Scientist: Our target is the CRISPR-associated endoribonuclease Cas2 from bacteria, and what stands out on it is an arginine that the binder, a nanobody, grips with two acidic residues. What are we working with?
Target: MHVVIAFDVSDNRARYRVVRVLKGYARRVQKSVFEAVDLDRASYLRMRSLVEVHIDPSTDSVRYYRLCGSCVERVEHYGVGPGVLDGPEICEVV
Starting binder: QVQLVESGGGLVQVGGSLRLSCVVSGSGVRLNFVGWYRQAPGKRREMVADILSGGTLEYAGSVKGRFTISRDNAKKTSYLQMNNVKPEDTGVYYCRLIYKDDYWGQGTQVTVSS

The predicted pose of the binder on its target:
């Protein structure tokens, strides 16, 4: 599955720990936005469990956007940072 | 230490019903991510039903409308109600908990007879 993870975490230490967890599963594309490609269900649920240990539900939030294959093709990027949910880099020899 | 114990497996006739229970023990354990998985002989373990942290319920397409997952947080127990069972529901049913790590029960056999 392809998943976009966006979070809003008030505490600096908790936010740092959330980032450390997400780096094991996904690419950081913005300060609070991560993108995971080809994430299996077991890894997705483990990622959520490890992230949510650091989340205070009264002050913080995390959103998980699980994208179908056709929806992935409609994600667009403008500006600095890595591309959106790209497949393997296509390399052409001239 | 976290332990999961399944019960309620056995022999059931096609079209019948069976209720599986999973009791979770361990200090401070939360049932935010609890589910039921099954494995038929010669097949990979597959998801049957999950409860996610927001209370969202997810089911395998093959059991949707026939099986119901629930939990009782006070008893630290997860349930799988299996209705209108089919021969393809035969297998070992495992309770799964995700709480910092993956935890599995030892499984309970369900056999659907015609």
């Amino acid at each position: 599955m392809h998943v976009v993870i966006a979070f809003d975490v008030s505490d600096n230490r908790a936010r740092y720990r959330v980032v450390r967890v997400l780096k094991g599963y996904a690419r950081r594309v913005q300060k609070s936005v991560f993108e995971a490609v080809d994430l299996d269900r077991a890894s997705y649920l483990r990622m959520r469990s490890l992230v949510e240990v650091h989340i205070d539900p009264s002050t913080d939030s995390v959103r998980y956007y699980r994208l179908c294959g056709s929806c992935v093709e409609r994600v667009e990027h403008y500006g600095v940072g890595p591309g959106v949910l790209d497949g393997p880099e296509i390399c052409e020899v001239v | 230490q976290v332990q999961l114990v399944e019960s309620g497996g056995g022999l059931v006739q096609v079209g019948g019903s069976l209720r599986l229970s999973c009791v979770v023990s361990g200090s401070g354990v939360r049932l935010n991510f609890v589910g039921w998985y099954r494995q038929a002989p010669g097949k990979r373990r597959e998801m049957v039903a999950d409860i996610l942290s927001g209370g969202t319920l997810e089911y395998a397409g093959s059991v949707k409308g026939r099986f119901t997952i629930s939990r009782d947080n006070a008893k630290k127990t997860s349930y799988l109600q299996m209705n209108n069972v089919k021969p393809e529901d035969t297998g070992v049913y495992y309770c799964r908990l995700i709480y910092k790590d993956d935890y599995w029960g030892q499984g309970t056999q369900v056999t659907v007879s015609s």

Colleague: That arginine is the target's Arg41, in salt bridges with the binder's Asp50 and Glu58, both in the second loop. Glu58 also reaches the target's Arg66. Nearby on the target are Leu45, Arg46, Arg48, Ser49, Glu52 and Val53, mostly helical. The binder meets them with Phe33 from the first loop, Ser53 from the second, and Ile98, Lys100 and Asp102 from the third. Numbering simply runs along each chain. Structures and outcomes alike are computed, not measured: each change is judged by how convincing a structure prediction model finds the interface.

Scientist: The first mutant carries two third-loop substitutions, arginine 96 to valine and lysine 100 to tyrosine. Arg96 only grazes the target's Ala42 and Leu45, while Lys100 makes a backbone hydrogen bond to Ser49 and packs against Val53. Does the pair strengthen binding?

Colleague: No, predicted binding gets much weaker, and the starting design remains the incumbent. The model finds no reliable placement for the mutant, so its new contacts can't be read. Both substitutions remove a positive charge, which may matter, but the pair doesn't say which one hurts.

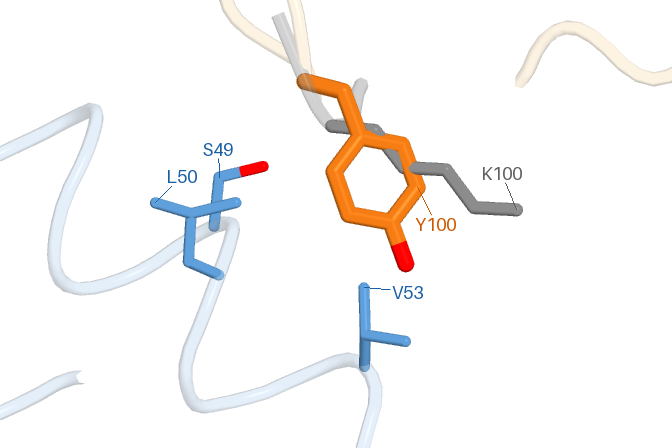
Close-up of lysine 100 to tyrosine near the target's Ser49, Leu50 and Val53, with the old side chain gray, the new one orange and the target's residues blue. Dashes in these pictures mark polar contacts in a single prediction; some don't hold up in repeat predictions, and the text doesn't count them.

Scientist: Next, valine 34 to methionine in the first loop and leucine 57 to lysine in the second. Neither old residue has a lasting contact with the target. What would you expect?

Colleague: Probably nothing: the prediction is about level, and the incumbent stays. The new Met34 and Lys57 don't settle against the target either, which likely explains the flat result.

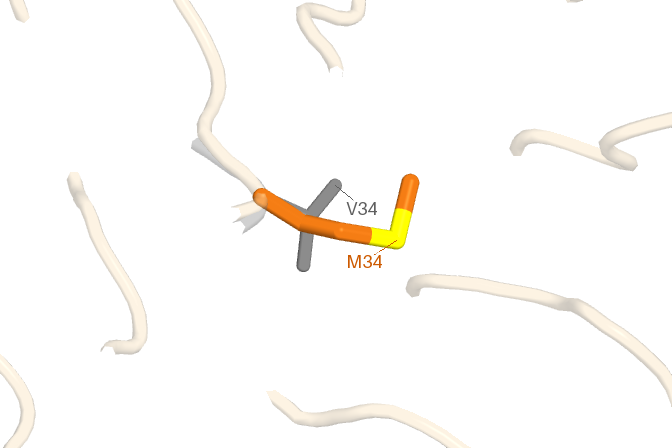
Close-up of valine 34 to methionine, with no target residue close enough to be drawn.

Scientist: Now phenylalanine 33 to tryptophan, with tyrosine 99 to leucine. Phe33 packs against the target's Leu45, Arg48, Ser49 and Glu52, and Tyr99 lightly touches Ser49. Would this be a step backward?

Colleague: Yes, predicted binding worsens badly, and the incumbent is kept. No trustworthy arrangement emerges. Tryptophan may be too large for the space Phe33 fills, though the loss of Tyr99's ring could equally contribute.

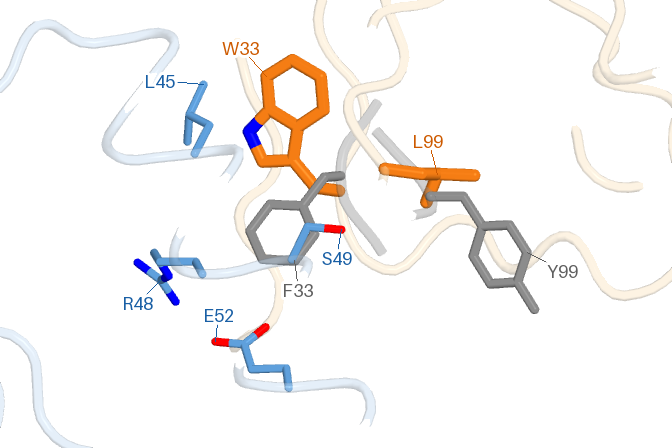
Close-up of phenylalanine 33 to tryptophan and tyrosine 99 to leucine, with the target's Leu45, Arg48, Ser49 and Glu52.

Scientist: Does aspartate 101 to glutamate, in the third loop, strengthen binding? Asp101 has no steady contact with the target.

Colleague: No, predicted binding stays about the same, so the incumbent holds. Glu101 finds no steady partner either, although the binder's Arg96 now packs against the target's Ala42. The charge is unchanged, which fits a flat result.

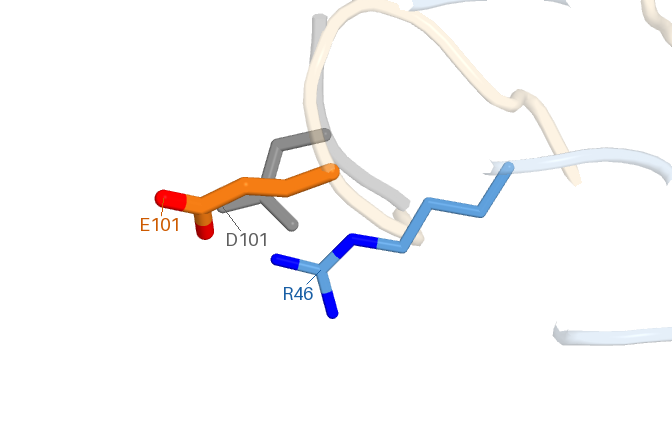
Close-up of aspartate 101 to glutamate, with the target's Arg46.

Scientist: Consider aspartate 50 to glutamate, at the salt bridge with the target's Arg41. What should it do to binding?

Colleague: Probably weaken it, by a wide margin in the prediction; Asp50 stays. The model no longer places the binder with confidence. Since the charge is the same, the longer side chain is the likely problem.

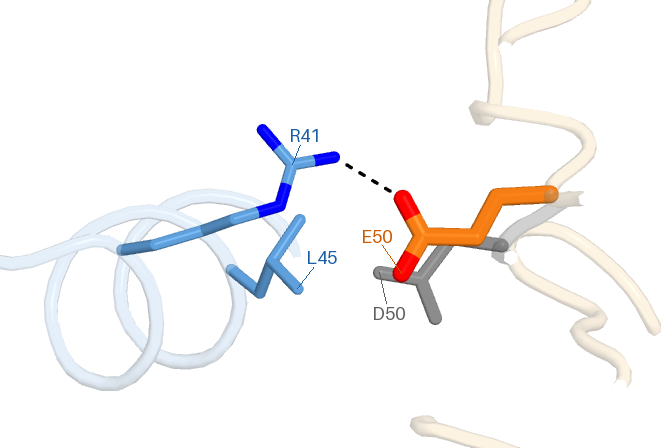
Close-up of aspartate 50 to glutamate, with the target's Arg41 and Leu45.

Scientist: Another double mutant: phenylalanine 33 to tyrosine and isoleucine 98 to threonine. Phe33 packs against the target's Leu45, Arg48, Ser49 and Glu52; Ile98, in the third loop, packs against Leu45 and Ser49. A step backward?

Colleague: No, a step forward: predicted binding is better, and both substitutions are carried into a new incumbent. Tyr33 keeps the packing and adds hydrogen bonds to the target's Arg48 and Glu52. Thr98 packs against Leu45 and Arg46, and the binder's Lys100 now also packs against Leu50. More polar side chains may suit this charged surface, but the gain can't yet be assigned to either one.

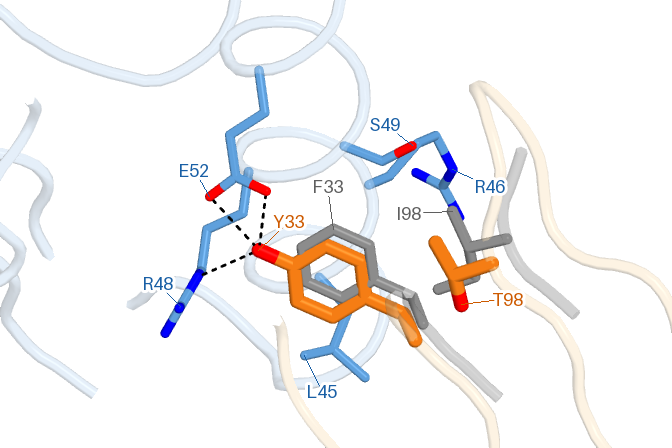
Close-up of phenylalanine 33 to tyrosine and isoleucine 98 to threonine, with the target's Leu45, Arg46, Arg48, Ser49 and Glu52.

Scientist: Does threonine 98 to valine strengthen binding? Thr98 now packs against the target's Leu45 and Arg46.

Colleague: No, predicted binding gets weaker, and Thr98 stays. Val98 touches the same two residues, so the listed contacts don't explain the drop. Valine is close to threonine in size but lacks its hydroxyl, so a polar group may be favored here.

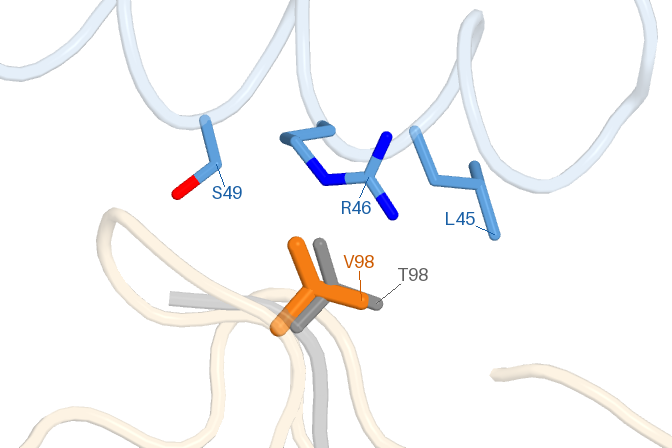
Close-up of threonine 98 to valine, with the target's Leu45, Arg46 and Ser49.

Scientist: In the second loop, serine 53 to arginine. Ser53 hydrogen-bonds to the target's Glu52 in the incumbent. What would you expect?

Colleague: Probably a marked weakening, so Ser53 is retained. Arg53 does form a salt bridge with Glu52 and packs against it, but the binder's Asp101 loses a salt bridge with the target's Arg46. Perhaps a large positive side chain fits poorly on a surface already rich in arginine, despite its new partner.

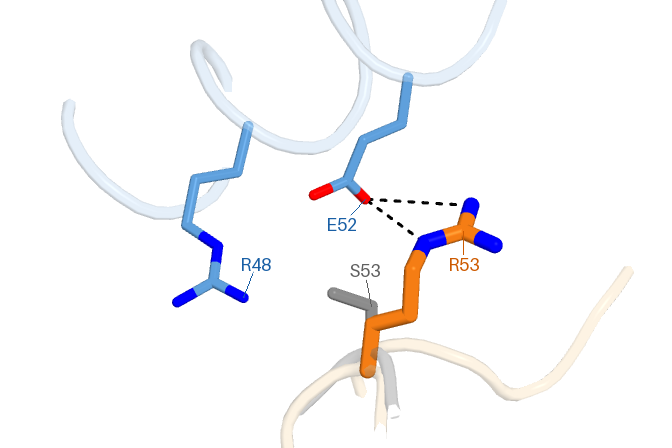
Close-up of serine 53 to arginine, with the target's Arg48 and Glu52.

Scientist: Leucine 52 to glycine, with tyrosine 99 to isoleucine. Leu52 brushes the target's Arg41, Leu45 and Arg48, and Tyr99 brushes Ser49. Would that be a step backward?

Colleague: Yes, predicted binding falls sharply, and neither substitution is kept. The interface is no longer modelled with confidence. Glycine removes a whole side chain and isoleucine removes an aromatic ring; either loss could be to blame.

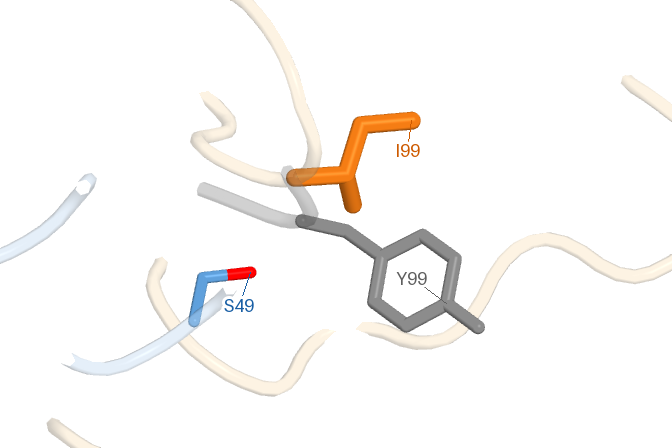
Close-up of tyrosine 99 to isoleucine, with the target's Ser49.

Scientist: Does aspartate 102 to tryptophan help? Asp102, late in the third loop, forms a salt bridge with the target's Arg46.

Colleague: No, predicted binding becomes far weaker, and Asp102 stays. The mutant has no dependable placement. A bulky, uncharged ring can't replace the negative charge facing Arg46, which is probably the reason.

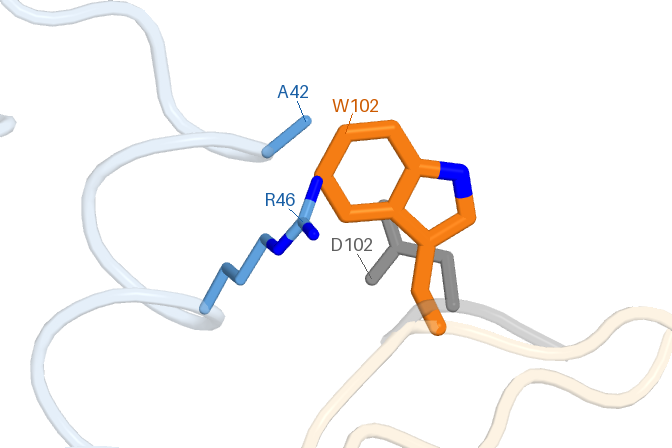
Close-up of aspartate 102 to tryptophan, with the target's Ala42 and Arg46.

Scientist: Back to the first loop: tyrosine 33 to isoleucine. Tyr33 packs against the target's Leu45, Arg48, Ser49 and Glu52 and hydrogen-bonds to Arg48 and Glu52. What happens to binding?

Colleague: Probably nothing much; the prediction is about level, and Tyr33 remains. Ile33 packs only against Leu45 and Ser49, while the binder's Leu52 now packs against Arg48 and its Tyr99 against Val53. Those gains may offset the lost hydrogen bonds.

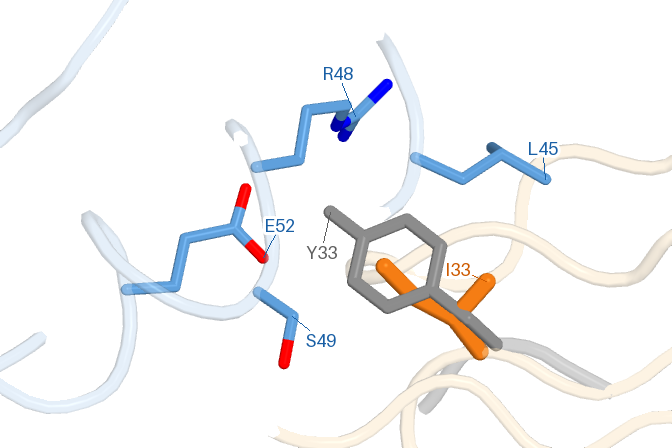
Close-up of tyrosine 33 to isoleucine, with the target's Leu45, Arg48, Ser49 and Glu52.

Scientist: Tyrosine 33 to glutamine, together with lysine 100 to tryptophan. Tyr33's contacts are as before; Lys100 has its backbone hydrogen bond to the target's Ser49 and packs against Leu50 and Val53. A step backward?

Colleague: Yes, predicted binding worsens greatly, and the incumbent is unchanged. No contacts can be read with confidence. Glutamine gives up the ring and tryptophan gives up a positive charge for bulk, but the two effects can't be separated.

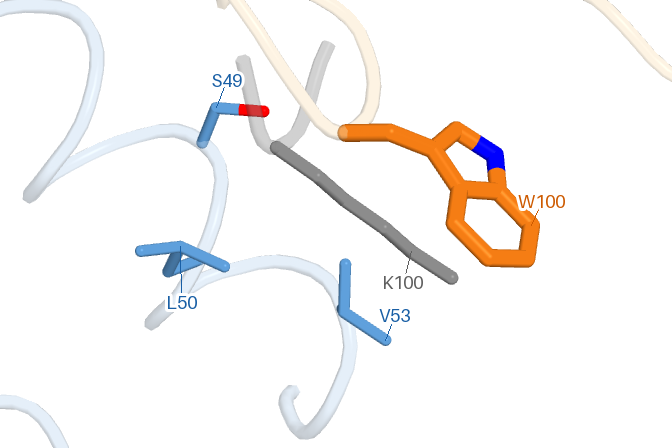
Close-up of lysine 100 to tryptophan, the mutant laid onto the earlier design's pose, with the target's Ser49, Leu50 and Val53.

Scientist: Does arginine 96 to threonine strengthen binding? In the incumbent, Arg96 sits near the target's Arg41, like charge facing like.

Colleague: No, predicted binding gets much weaker, and Arg96 stays. The model loses its confident placement. Relieving a repulsion ought to help, so the contacts don't explain this; the long, charged side chain may serve the binder in some way they don't show.

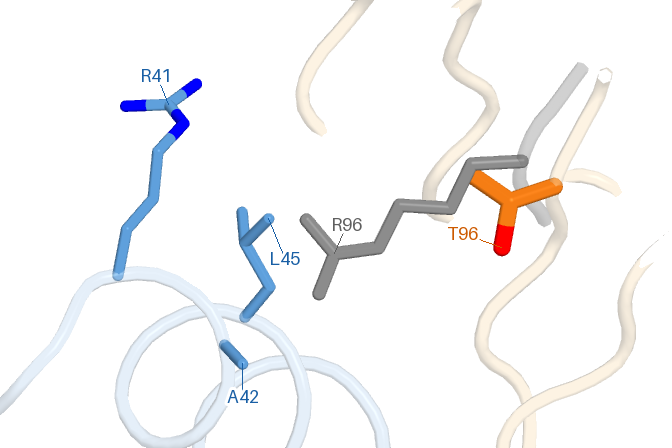
Close-up of arginine 96 to threonine, with the target's Arg41, Ala42 and Leu45.

Scientist: Then arginine 96 to isoleucine with aspartate 102 to tyrosine. Arg96 is still near the target's Arg41, and Asp102 still bridges to Arg46. What would you expect?

Colleague: Probably a severe weakening, so both old residues remain. Again there is no reliable arrangement to read. Each substitution removes a charge, and losing the partner of Arg46 is a plausible part of the harm, though the pair leaves the shares open.

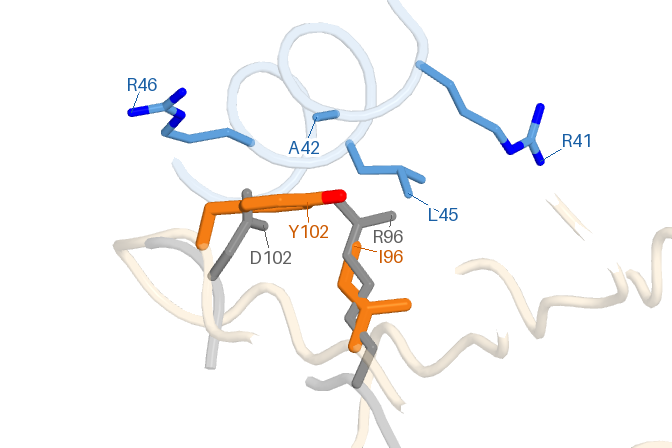
Close-up of aspartate 102 to tyrosine and arginine 96 to isoleucine, with the target's Arg41, Ala42, Leu45 and Arg46.

Scientist: Would tyrosine 33 to phenylalanine be a step backward? It restores the starting residue but gives up the hydrogen bonds to the target's Arg48 and Glu52.

Colleague: No, a step forward: predicted binding improves, and Phe33 joins Thr98 in the new incumbent. Phe33 keeps the packing against Leu45, Arg48, Ser49 and Glu52. The binder's Tyr99 now packs against Val53, while its Asp101 loses the salt bridge with Arg46. The plain ring may simply suit this greasy contact better. The incumbent now differs from the start only by isoleucine 98 to threonine, so that substitution is predicted to help by itself.

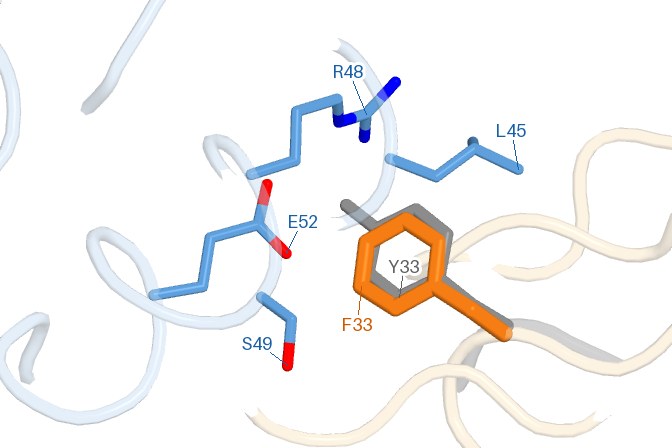
Close-up of tyrosine 33 to phenylalanine, with the target's Leu45, Arg48, Ser49 and Glu52.

Scientist: Does aspartate 101 to proline strengthen binding? Asp101 now just skims the target's Arg46.

Colleague: No, predicted binding becomes far weaker, and Asp101 is kept. The mutant's contacts can't be trusted. Proline stiffens the backbone, so it may disturb the loop's shape; glutamate here was roughly neutral.

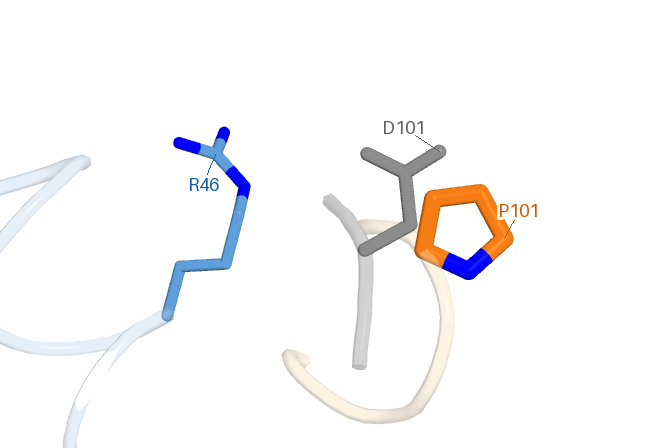
Close-up of aspartate 101 to proline, with the target's Arg46.

Scientist: Threonine 98 to serine and tyrosine 99 to histidine, side by side. Thr98 packs against the target's Leu45 and Arg46, Tyr99 against Val53. What does the pair do?

Colleague: Probably weaken binding, so neither is adopted. Ser98 keeps Leu45 but loses Arg46, and His99 merely grazes Ser49 instead of packing against Val53. Smaller side chains covering less surface would fit that, with the blame shared or unknown.

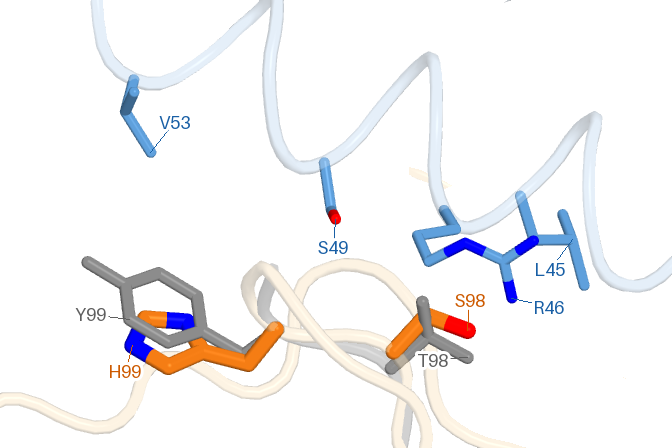
Close-up of threonine 98 to serine and tyrosine 99 to histidine, with the target's Leu45, Arg46, Ser49 and Val53.

Scientist: Aspartate 50 to valine, then, again at the salt bridge with the target's Arg41. A step backward?

Colleague: Yes, predicted binding worsens heavily, and Asp50 stays. No confident interface remains. Valine can't offer Arg41 a negative charge, the likely cause.

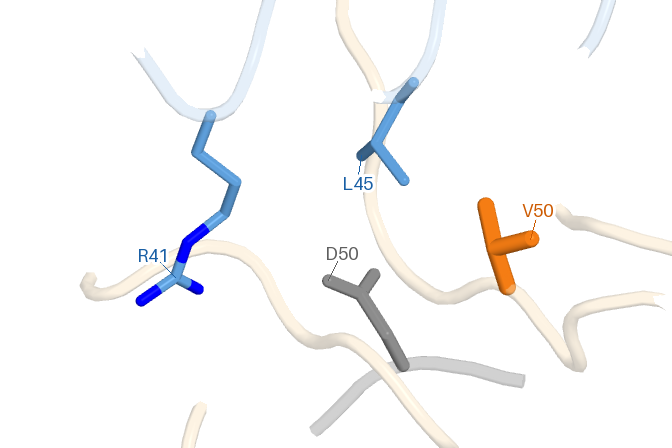
Close-up of aspartate 50 to valine, with the target's Arg41 and Leu45.

Scientist: Does arginine 96 to lysine strengthen binding? Arg96 makes only slight contact with the target's Leu45.

Colleague: Yes, it is predicted to strengthen binding, and Lys96 enters the incumbent. It makes only light contact with Ala42 and Leu45, too little to explain the gain. It does keep the positive charge that the failed substitutions here removed.

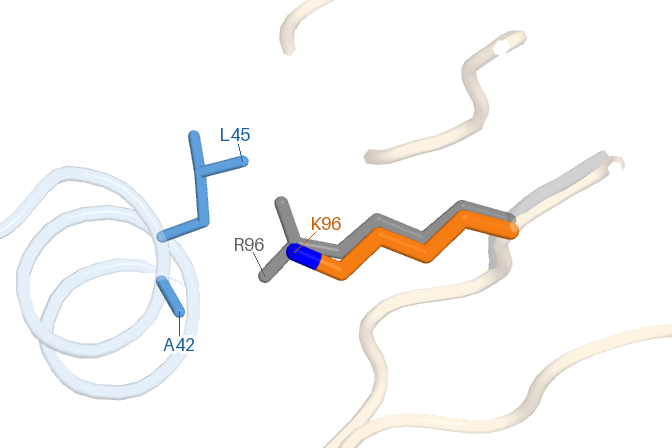
Close-up of arginine 96 to lysine, with the target's Ala42 and Leu45.

Scientist: Which design stands best overall, and what does it look like?

Colleague: This last incumbent, the starting design with isoleucine 98 to threonine and arginine 96 to lysine. It is predicted to bind far better than the start, with a confidently modelled interface.
Final binder: QVQLVESGGGLVQVGGSLRLSCVVSGSGVRLNFVGWYRQAPGKRREMVADILSGGTLEYAGSVKGRFTISRDNAKKTSYLQMNNVKPEDTGVYYCKLTYKDDYWGQGTQVTVSS

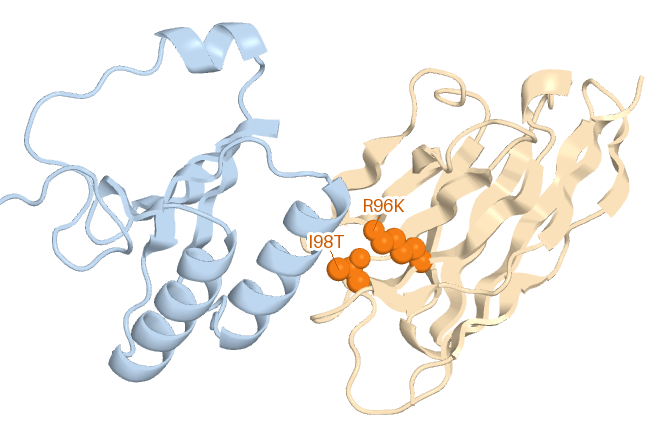
The whole final complex, target pale blue and binder pale orange, with the side chains that differ from the start as orange spheres.

Scientist: So what does this target want from a binder?

Colleague: Above all, the predictions favor acids placed to meet its arginines. At position 50 that means aspartate for Arg41: glutamate and valine both fail. Asp102 pairs with Arg46, and tryptophan alone there is predicted to be very harmful. Glu58, bridging Arg41 and Arg66, looks valuable but is untested, as is Met47, which packs against Arg41.

Scientist: And the uncharged positions?

Colleague: Position 33 favors a greasy side chain over Leu45, ideally phenylalanine; tyrosine is weaker, and isoleucine about matches tyrosine. Tryptophan and glutamine appear only in failed pairs, so they are doubtful rather than excluded. Position 98 favors threonine, small with a hydroxyl, over isoleucine or valine; serine is tested only alongside a change at 99. Position 53 favors small, polar serine over arginine. Tyr99 packs against Val53, and every mutant replacing it does worse, but always with a second substitution.

Scientist: What about the lysines?

Colleague: Keep position 96 long and positive, preferably lysine; threonine alone is strongly disfavored. Keep Lys100 too, more tentatively, since its aromatic replacements were never tried alone. And avoid proline at 101, where aspartate and glutamate look interchangeable. The broader lesson is that an added contact isn't always a gain: Arg53 wins a salt bridge and Tyr33 has extra hydrogen bonds, yet the predictions favor serine and phenylalanine.